# A minibinder for a pyridoxamine 5'-phosphate oxidase domain protein

The target was a pyridoxamine 5'-phosphate oxidase N-terminal domain-containing protein.

Target sequence: MAELTADVRALFDGANFATVTSLNADGSPQASVVWAKTDGDDVVFSTVRGRRKDLNFARDPRTAIVVVDHVNPYRYAEVRGKVTVTEDPTGALIDELSHKYTGKSWVEAHAGAERLIVRVIPERVYLRG

Starting binder sequence: DSAEEELRRFIALIREGLRTGRFDEEFERRLRSFPRYAGAVRAVRSAARSARAGNRREARIRLISVLDGLDPDDNDEFAQLQRRRNQ

The two are predicted to dock like this:
């Protein structure tokens, strides 16, 4: 298991946008932009049950997540690893992320939406710039 | 049943309810077949109750909201923020 260094943590814990990848059923890649943070030795982000990445991770947990420093776009980190997905019944993570990135509480737009915590367990960690 | 197959069947049931307006005992029985989507099932059941009570417009609006949240191709919170910025 790889460890998150202080500089990598700072990138993920800042209000920088991250791009996360997953694998479709046919093996093709899918990428999307997420809010992220560190939690202990891991990187976490929020999704909703039934989204493409949720369905993809249920089949294949492999991922890479890249965060680019919004102040210096030549500085970035990549974490490669595997995800675990757990329940977030109060939506605590998406609310915390909303405060970090926008300064506001999260308001769910869709009836019956179930929030999930996607936890990236690092296997390789890279920092450039 | 894969998670994606369960989702497809669930979406199909909700769409059937919207087309027919029938939220009877058979509809309720079929809703028990989607354990992965318990939160959305509760919202659908609530909408079905409203429809049976005569609040059909409210029920339709809520069911469409559930379907929008079950779209696998929706891009999470950024899709919401994008829509707000474009207004």
């Amino acid at each position: 298991m790889a460890e998150l260094t202080a500089d990598v943590r700072a990138l993920f814990d800042g209000a920088n946008f991250a791009t996360v990848t997953s694998l479709n059923a046919d093996g093709s890649p899918q990428a999307s932009v997420v809010w992220a943070k560190t939690d202990g030795d891991d990187v976490v982000f929020s999704t909703v049950r039934g989204r493409r990445k949720d369905l993809n991770f249920a089949r294949d947990p492999r991922t890479a997540i890249v965060v680019v420093d919004h102040v210096n776009p030549y500085r970035y980190a990549e974490v490669r690893g595997k995800v675990t997905v757990t329940e977030d019944p109060t939506g605590a993570l998406i609310d915390e992320l909303s405060h970090k990135y926008t300064g506001k509480s999260w308001v769910e737009a869709h009836a019956g939406a179930e929030r999930l915590i996607v936890r990236v367990i690092p296997e390789r960690v890279y920092l450039r710039g | 049943d894969s998670a994606e197959e369960e989702l497809r069947r669930f979406i199909a049931l909700i769409r059937e309810g919207l087309r027919t307006g029938r939220f009877d005992e058979e509809f309720e029985r079929r809703l028990r077949s989607f354990p992965r989507y318990a939160g959305a099932v509760r919202a659908v059941r609530s909408a079905a109750r409203s429809a049976r009570a005569g609040n059909r417009r409210e029920a339709r609006i809520r069911l469409i909201s559930v379907l929008d949240g079950l779209d696998p191709d929706d891009n999470d919170e950024f899709a919401q923020l994008q829509r707000r910025r474009n207004q």

Every structure and effect on binding described here is a computed estimate, not a measurement.

## Helix 4 and the neighbouring loops

The first mutant combined the binder swaps S65A and F78I and was predicted to bind more weakly than the starting design. Ser65, in helix 4, had donated a hydrogen bond to the backbone of target Ala111, which alanine's side chain cannot do, and binder Arg62 and Val66 also lost contact with that residue. In helix 5, Ile78 still lay against target Phe17 and Val33. The loosening of helix 4 is a plausible cause, although neither swap was tested alone.

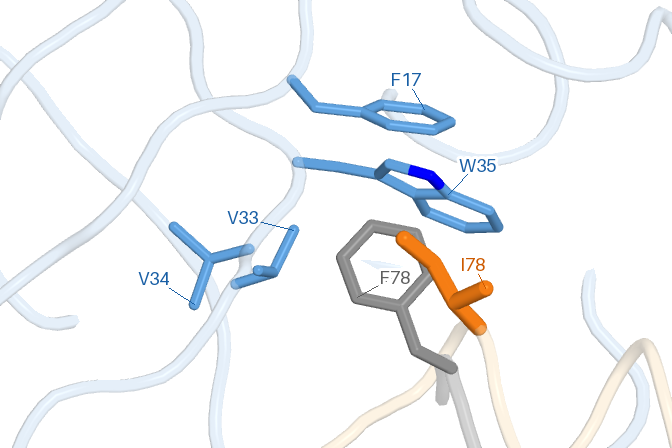
F78I beside target Phe17, Val33, Val34 and Trp35, with the old side chain gray, the new one orange and target residues blue. Each close-up shows one of several predicted models, with close polar atoms joined by dashes; some don't hold up in repeat predictions, and the text doesn't count them.

R36D with D68V was strongly disfavored by the calculation, which found no reliable placement for the binder. Binder Arg36, in a loop, had formed a salt bridge with target Asp54 and a backbone hydrogen bond to target Arg49, whereas binder Asp68 only grazed target His110. An acid facing Asp54 could have turned attraction into repulsion.

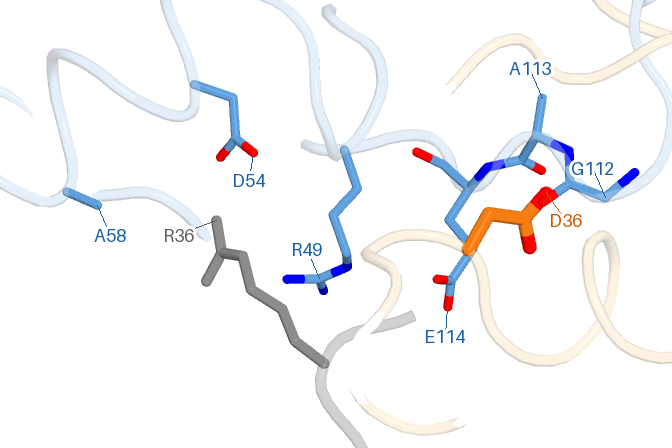
R36D laid onto the earlier design's pose, with target Arg49, Asp54, Ala58 and Glu114.

D68K left predicted binding essentially unchanged. The longer lysine reached from helix 4 to rest on target His110, but neither this contact nor the reversed charge seemed to matter.

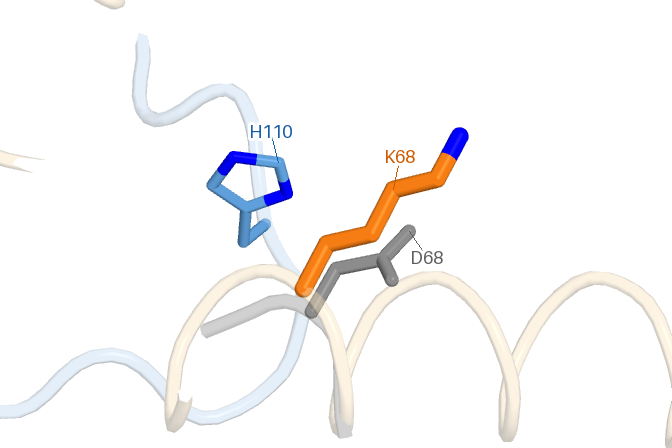
D68K beside target His110.

The calculation was similarly indifferent to R62W. Tryptophan covered target Ala111 as arginine had, suggesting that this helix 4 position supplied surface contact and did not need a charge.

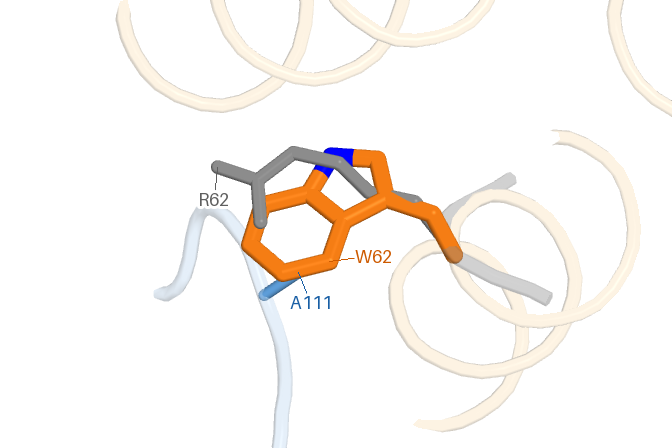
R62W beside target Ala111.

A38I together with D71W was expected to hurt badly. In helix 3, Ile38 gained a backbone hydrogen bond to target Glu114, while the loop residue Trp71 merely brushed target Gly50 and Arg51. Next door, binder Pro72 lost its backbone hydrogen bond with target Arg52 and its packing against Arg52 and Leu55. The bulky indole may have disturbed the loop, though Ile38 could also have contributed.

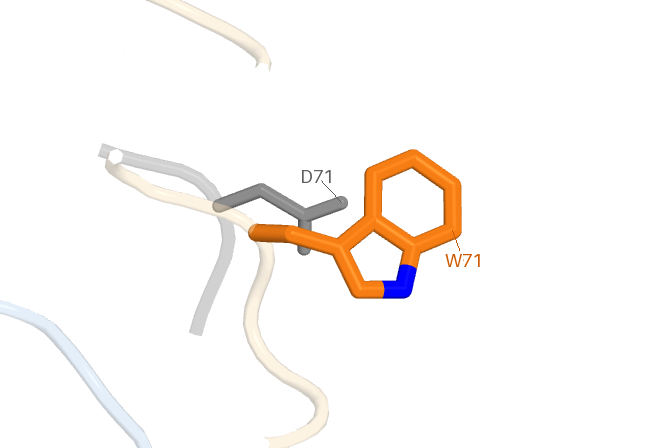
D71W, with no target residue close enough to be drawn.

## The loop into helix 5

The double swap E77P and F78P was predicted to bind more tightly, and this mutant became the running best. Binder Glu77 had touched target Trp106 and paired with target Arg115. Pro77 instead nestled against target Trp35, Ile94 and Trp106 and made a backbone hydrogen bond with Trp35. Pro78 kept the phenylalanine's contacts with target Phe17 and Val33 and added Val34 and Trp35. Target Arg115 found new partners in binder Asp76 and Gln80.

Proline restricts the backbone, suits the start of a helix and stacks well on aromatic rings. The pair probably fitted this hydrophobic patch while positioning Asp76, but the gain could not be divided between the two swaps.

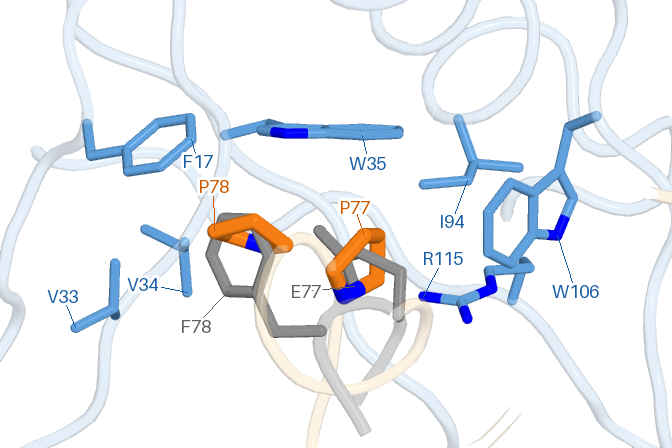
E77P and F78P among target Phe17, Val33, Val34, Trp35, Ile94, Trp106 and Arg115.

P72Y with D76W was predicted to bind far worse than the new running best. Binder Asp76 had hydrogen-bonded to target Thr47 and formed salt bridges with target Arg51, Lys53 and Arg115. Tryptophan gave up all of these and lay against target Phe17 and Val33, while Tyr72 still touched target Arg52 but lacked the backbone bond to it. The binder shifted, and its Pro77 lost the hydrogen bond to target Trp35. Hydrophobic contact was apparently a poor substitute for these polar links.

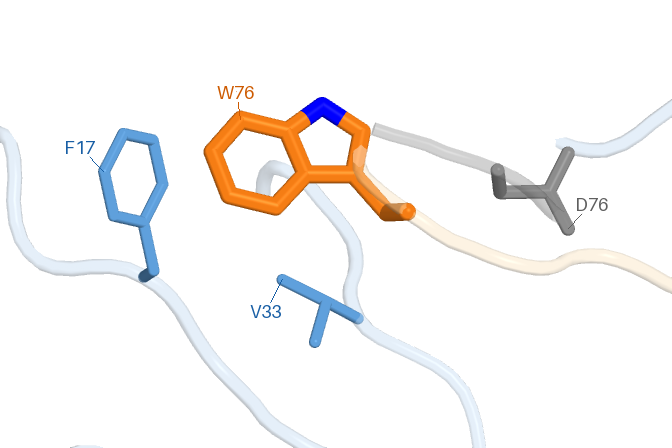
D76W with target Phe17 and Val33, the old binder laid onto the new pose.

Q80E, in helix 5, was expected neither to help nor to hurt. Glutamate stayed against target Trp106 and replaced a hydrogen bond to target Arg115 with salt bridges to Arg51 and Arg115. It also came near the target's acidic Glu108, which may have offset the attraction.

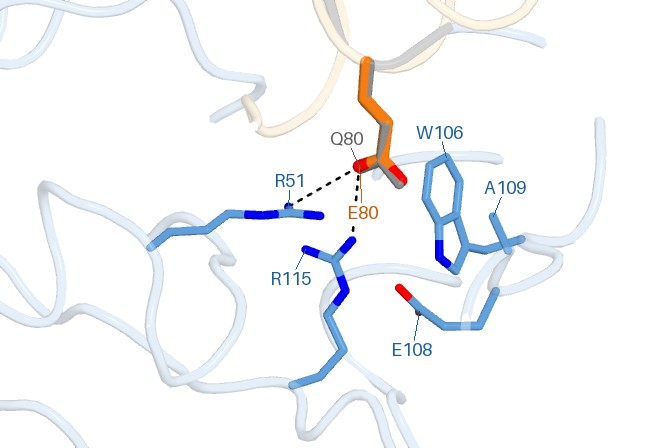
Q80E with target Arg51, Trp106, Glu108 and Arg115.

Combining D1Q and P72A made no appreciable difference to predicted binding. The binder's first residue lost its salt bridge with target Arg59, and Ala72 no longer reached target Leu55. Alanine did preserve the packing and backbone hydrogen bond with target Arg52, so that bond may have mattered more than the proline ring.

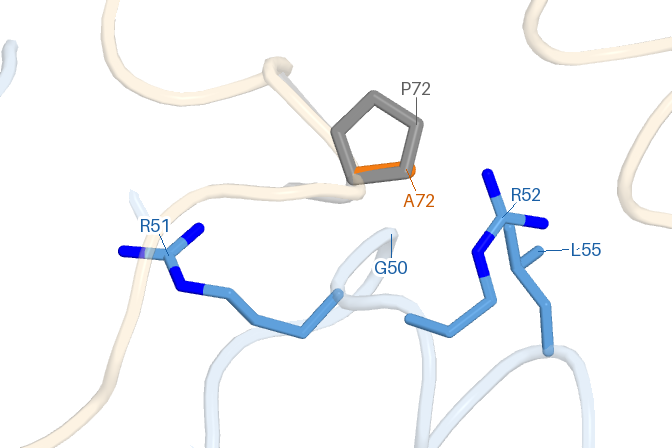
P72A with target Gly50, Arg51, Arg52 and Leu55.

## Helices 1 and 3 and the binding loops

A43R, in helix 3, was predicted to diminish binding. Alanine had only skimmed target Ala111 and Gly112, whereas arginine pressed against both and hydrogen-bonded to the Ala111 backbone. Elsewhere, binder Pro72 lost its packing on target Arg52 and Leu55. The long side chain may have gained local contact at the expense of the overall fit.

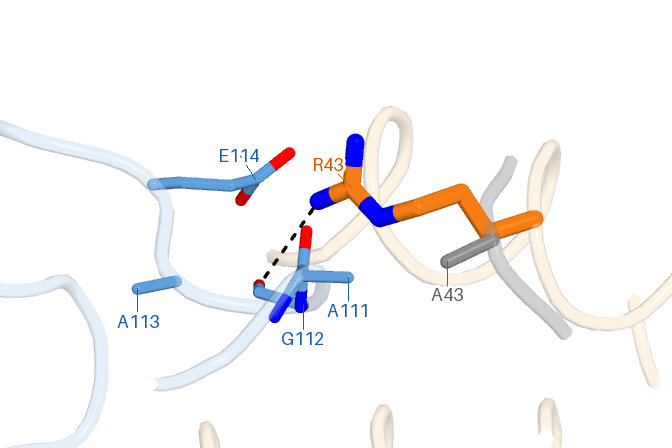
A43R beside target Ala111, Gly112, Ala113 and Glu114.

The mutant carrying D76Y and Q87I was heavily disfavored by the calculation. Tyr76 made no lasting contact with the target, and binder Pro77 lost its hydrogen bond to target Trp35 and its contact with Ile94. At the binder's previously unengaged C terminus, Ile87 reached target Val34 and Trp35 and made backbone hydrogen bonds to Arg51 and Arg115. These additions seemingly could not replace the aspartate's salt bridges.

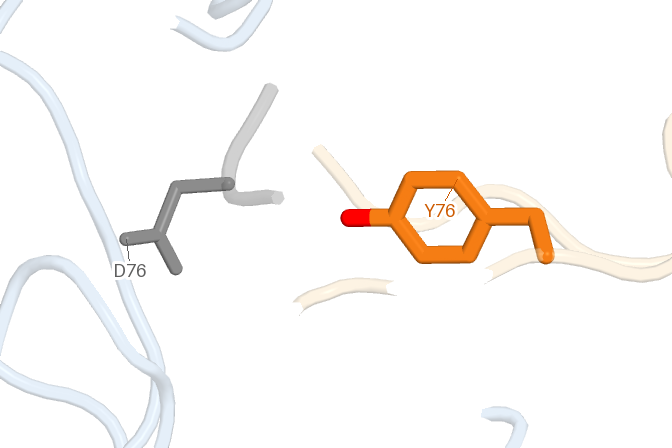
D76Y, with the old binder laid onto the new pose and no target residue close enough to be drawn.

E4R with A40S was expected to hurt. Glu4, in helix 1, had paired with target Arg52 and rested on Leu55; arginine lost both contacts and put a positive charge near Arg52. Ser40, in helix 3, kept the backbone bond with target Gly112 and added a side-chain bond to it. Charge repulsion was the likelier explanation, although the swaps were not separated.

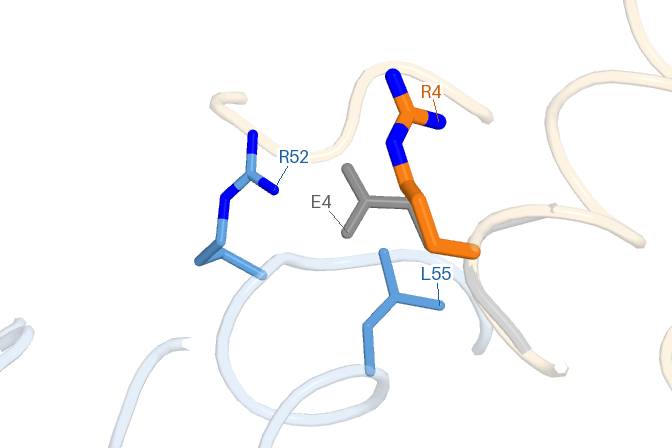
E4R with target Arg52 and Leu55.

On its own, Y37Q was predicted to bind much more weakly. The tyrosine, in the binder loop before helix 3, had lain against target Arg49, but glutamine found no stable partner. Binder Arg36 also lost its bonds to target Arg49 and Asp54. Aromatic rings pack well against arginine, and this one probably held its neighbour in place too.

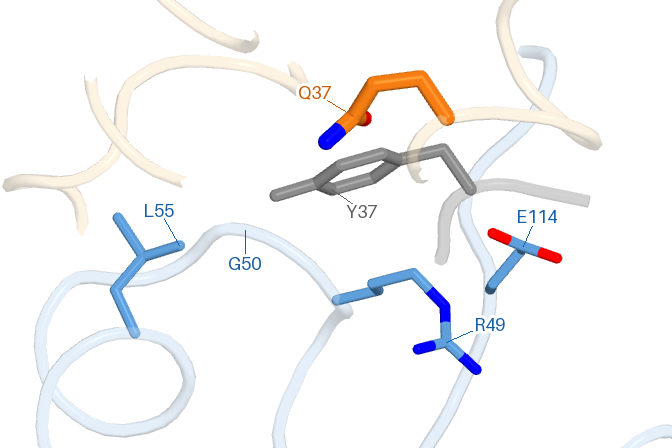
Y37Q with target Arg49, Gly50, Leu55 and Glu114.

D1E with P77A was predicted to bind worse. Glu1 failed to keep the salt bridge with target Arg59. Ala77 still touched target Trp35 and Trp106 but lost Ile94 and the backbone bond with Trp35, and binder Pro78 slipped off target Phe17. Because losing the Arg59 bridge had been tolerated earlier, the missing proline was the more likely cause.

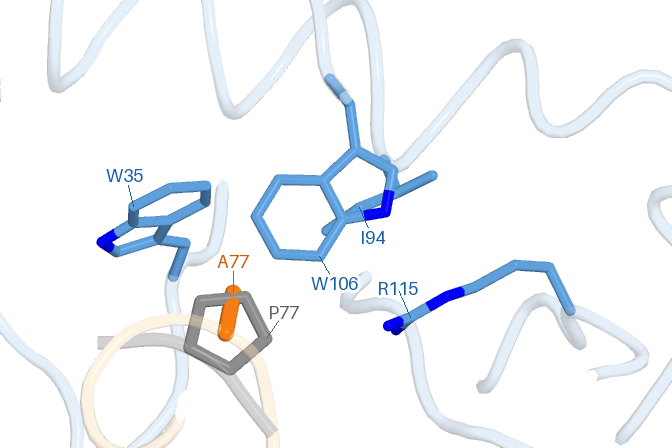
P77A with target Trp35, Ile94, Trp106 and Arg115.

Pairing R36E with V66A was expected to hurt severely, and no dependable bound arrangement emerged. The swaps removed the arginine that paired with target Asp54 and shortened the helix 4 valine that lay on target Ala111. The resemblance to the R36D mutant suggested that an acid was unwelcome at binder position 36, though both mutants carried a second swap.

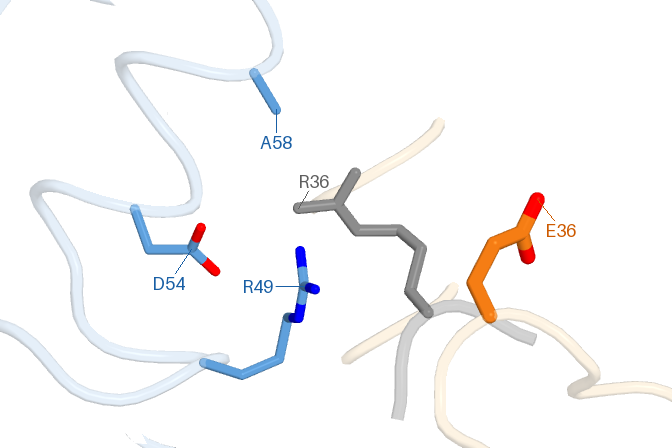
R36E laid onto the earlier design's pose, with target Arg49, Asp54 and Ala58.

## The loop facing target Arg51 and Arg52

D74A was predicted to boost binding and joined the two prolines in the running best. Alanine kept the aspartate's packing against target Arg51 but gave up its salt bridge, and binder Leu7 regained contact with target Gly50. That contact had also returned in several weaker mutants, so the contacts did not readily explain the gain. One possibility is that removing a charge relieved repulsion between the binder's Asp73, Asp74 and Asp76.

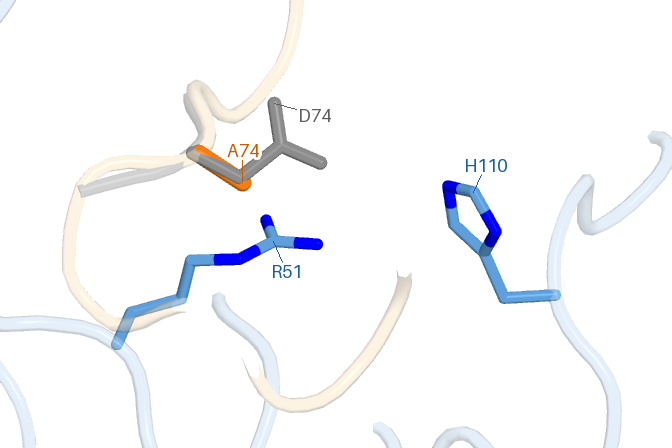
D74A with target Arg51 and His110.

Against this running best, V66Y with P72N was predicted to bind far more weakly. Tyr66 spread over target Ala111 and Gly112, while Asn72 exchanged the proline's contacts with target Arg52 and Leu55 for a backbone bond to Arg51. The binder moved, breaking its Asp73 salt bridge with target Arg52 and its Pro77 bond with target Trp35. Either swap could have pushed the loop out of register.

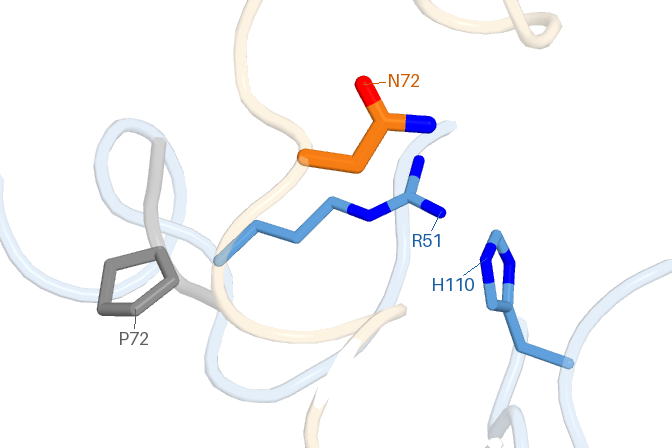
P72N with target Arg51 and His110, the old binder laid onto the new pose.

The calculation also strongly disfavored R36N with D76F. Asn36 retained the packing and backbone bond with target Arg49 but had no salt bridge to Asp54. Phe76 leaned on target Arg51 and His110 in place of the aspartate's polar network. The binder shifted, and its Pro77 left target Trp35. Charge pairs had been removed at two sites, and both losses may have counted.

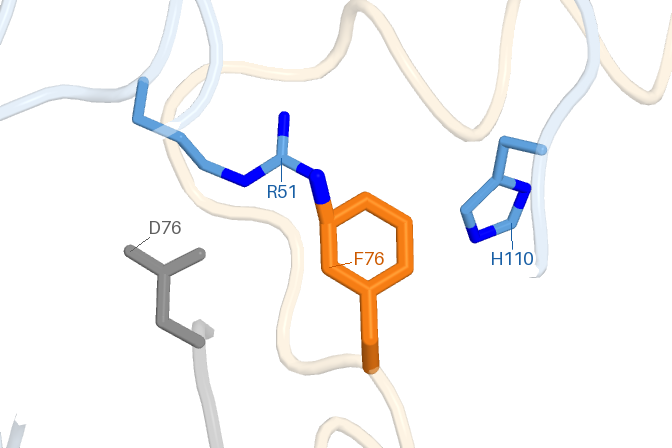
D76F with target Arg51 and His110, the old binder laid onto the new pose.

D76S alone was predicted to diminish binding. Serine hydrogen-bonded to target Lys53 and the backbone of target Val33 but could form no salt bridges. Binder Pro77 again lost its bond to target Trp35, and binder Gln80 its bond to target Arg115. Since even a small polar replacement fell short, the three aromatic swaps here had probably suffered from the missing charge as well as their bulk.

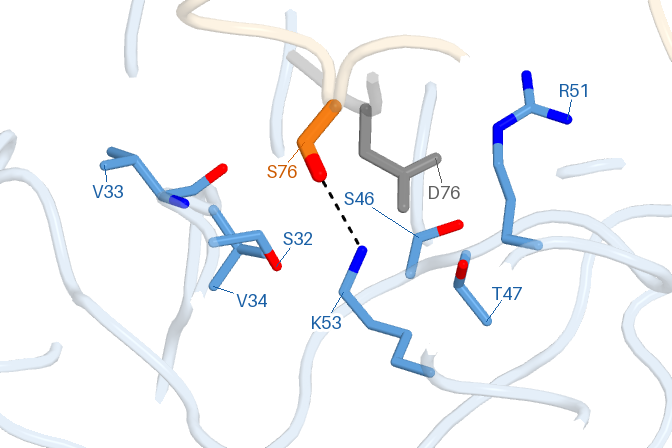
D76S with target Val33, Thr47, Arg51 and Lys53.

## The interface as a whole

The best design carried D74A, E77P and F78P. It was predicted to bind far better than the starting design, and its interface was modelled with confidence.

Final binder sequence: DSAEEELRRFIALIREGLRTGRFDEEFERRLRSFPRYAGAVRAVRSAARSARAGNRREARIRLISVLDGLDPDANDPPAQLQRRRNQ

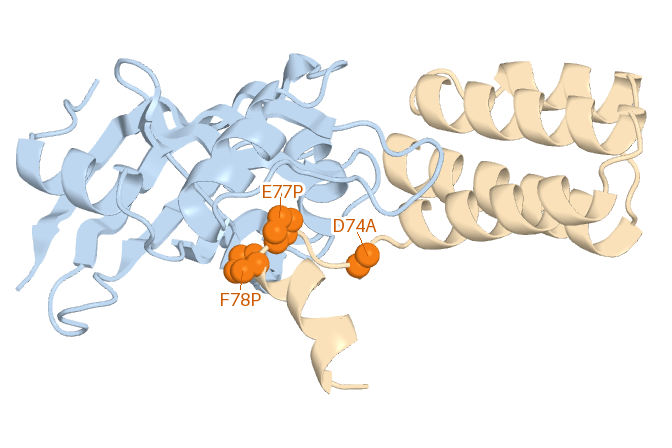
The whole final complex, with the target pale blue, the binder pale orange and side chains that differ from the start as orange spheres.

The predictions favored aspartate at binder position 76, facing the target's basic cluster of Arg51, Lys53 and Arg115, followed by prolines at 77 and 78 on the hydrophobic patch around target Trp35. Every mutant that lost the backbone bond between position 77 and Trp35 was expected to bind worse. More negative charge nearby was not favored: alanine was preferred to aspartate at 74, and glutamate at 80 brought no gain.

At the target's Arg49 and Asp54, the predictions favored the binder's aromatic Tyr37 and, on evidence from double swaps, its positive Arg36. Near target Arg52, they supported an acid at binder position 4 and a compact proline or alanine at 72 that kept the backbone hydrogen bond. Along target Ala111, they favored keeping binder Ala43 small and, less certainly, retaining Ser65 and Val66. Binder positions 1, 62 and 68 appeared tolerant.

The changes to avoid, by these predictions, were uncharged residues at binder position 76, acids at 36, loss of the ring at 37, a positive charge at 4 and probably bulky side chains at 71 or 72. Added contacts were not expected to help when they came at the cost of the existing loop contacts.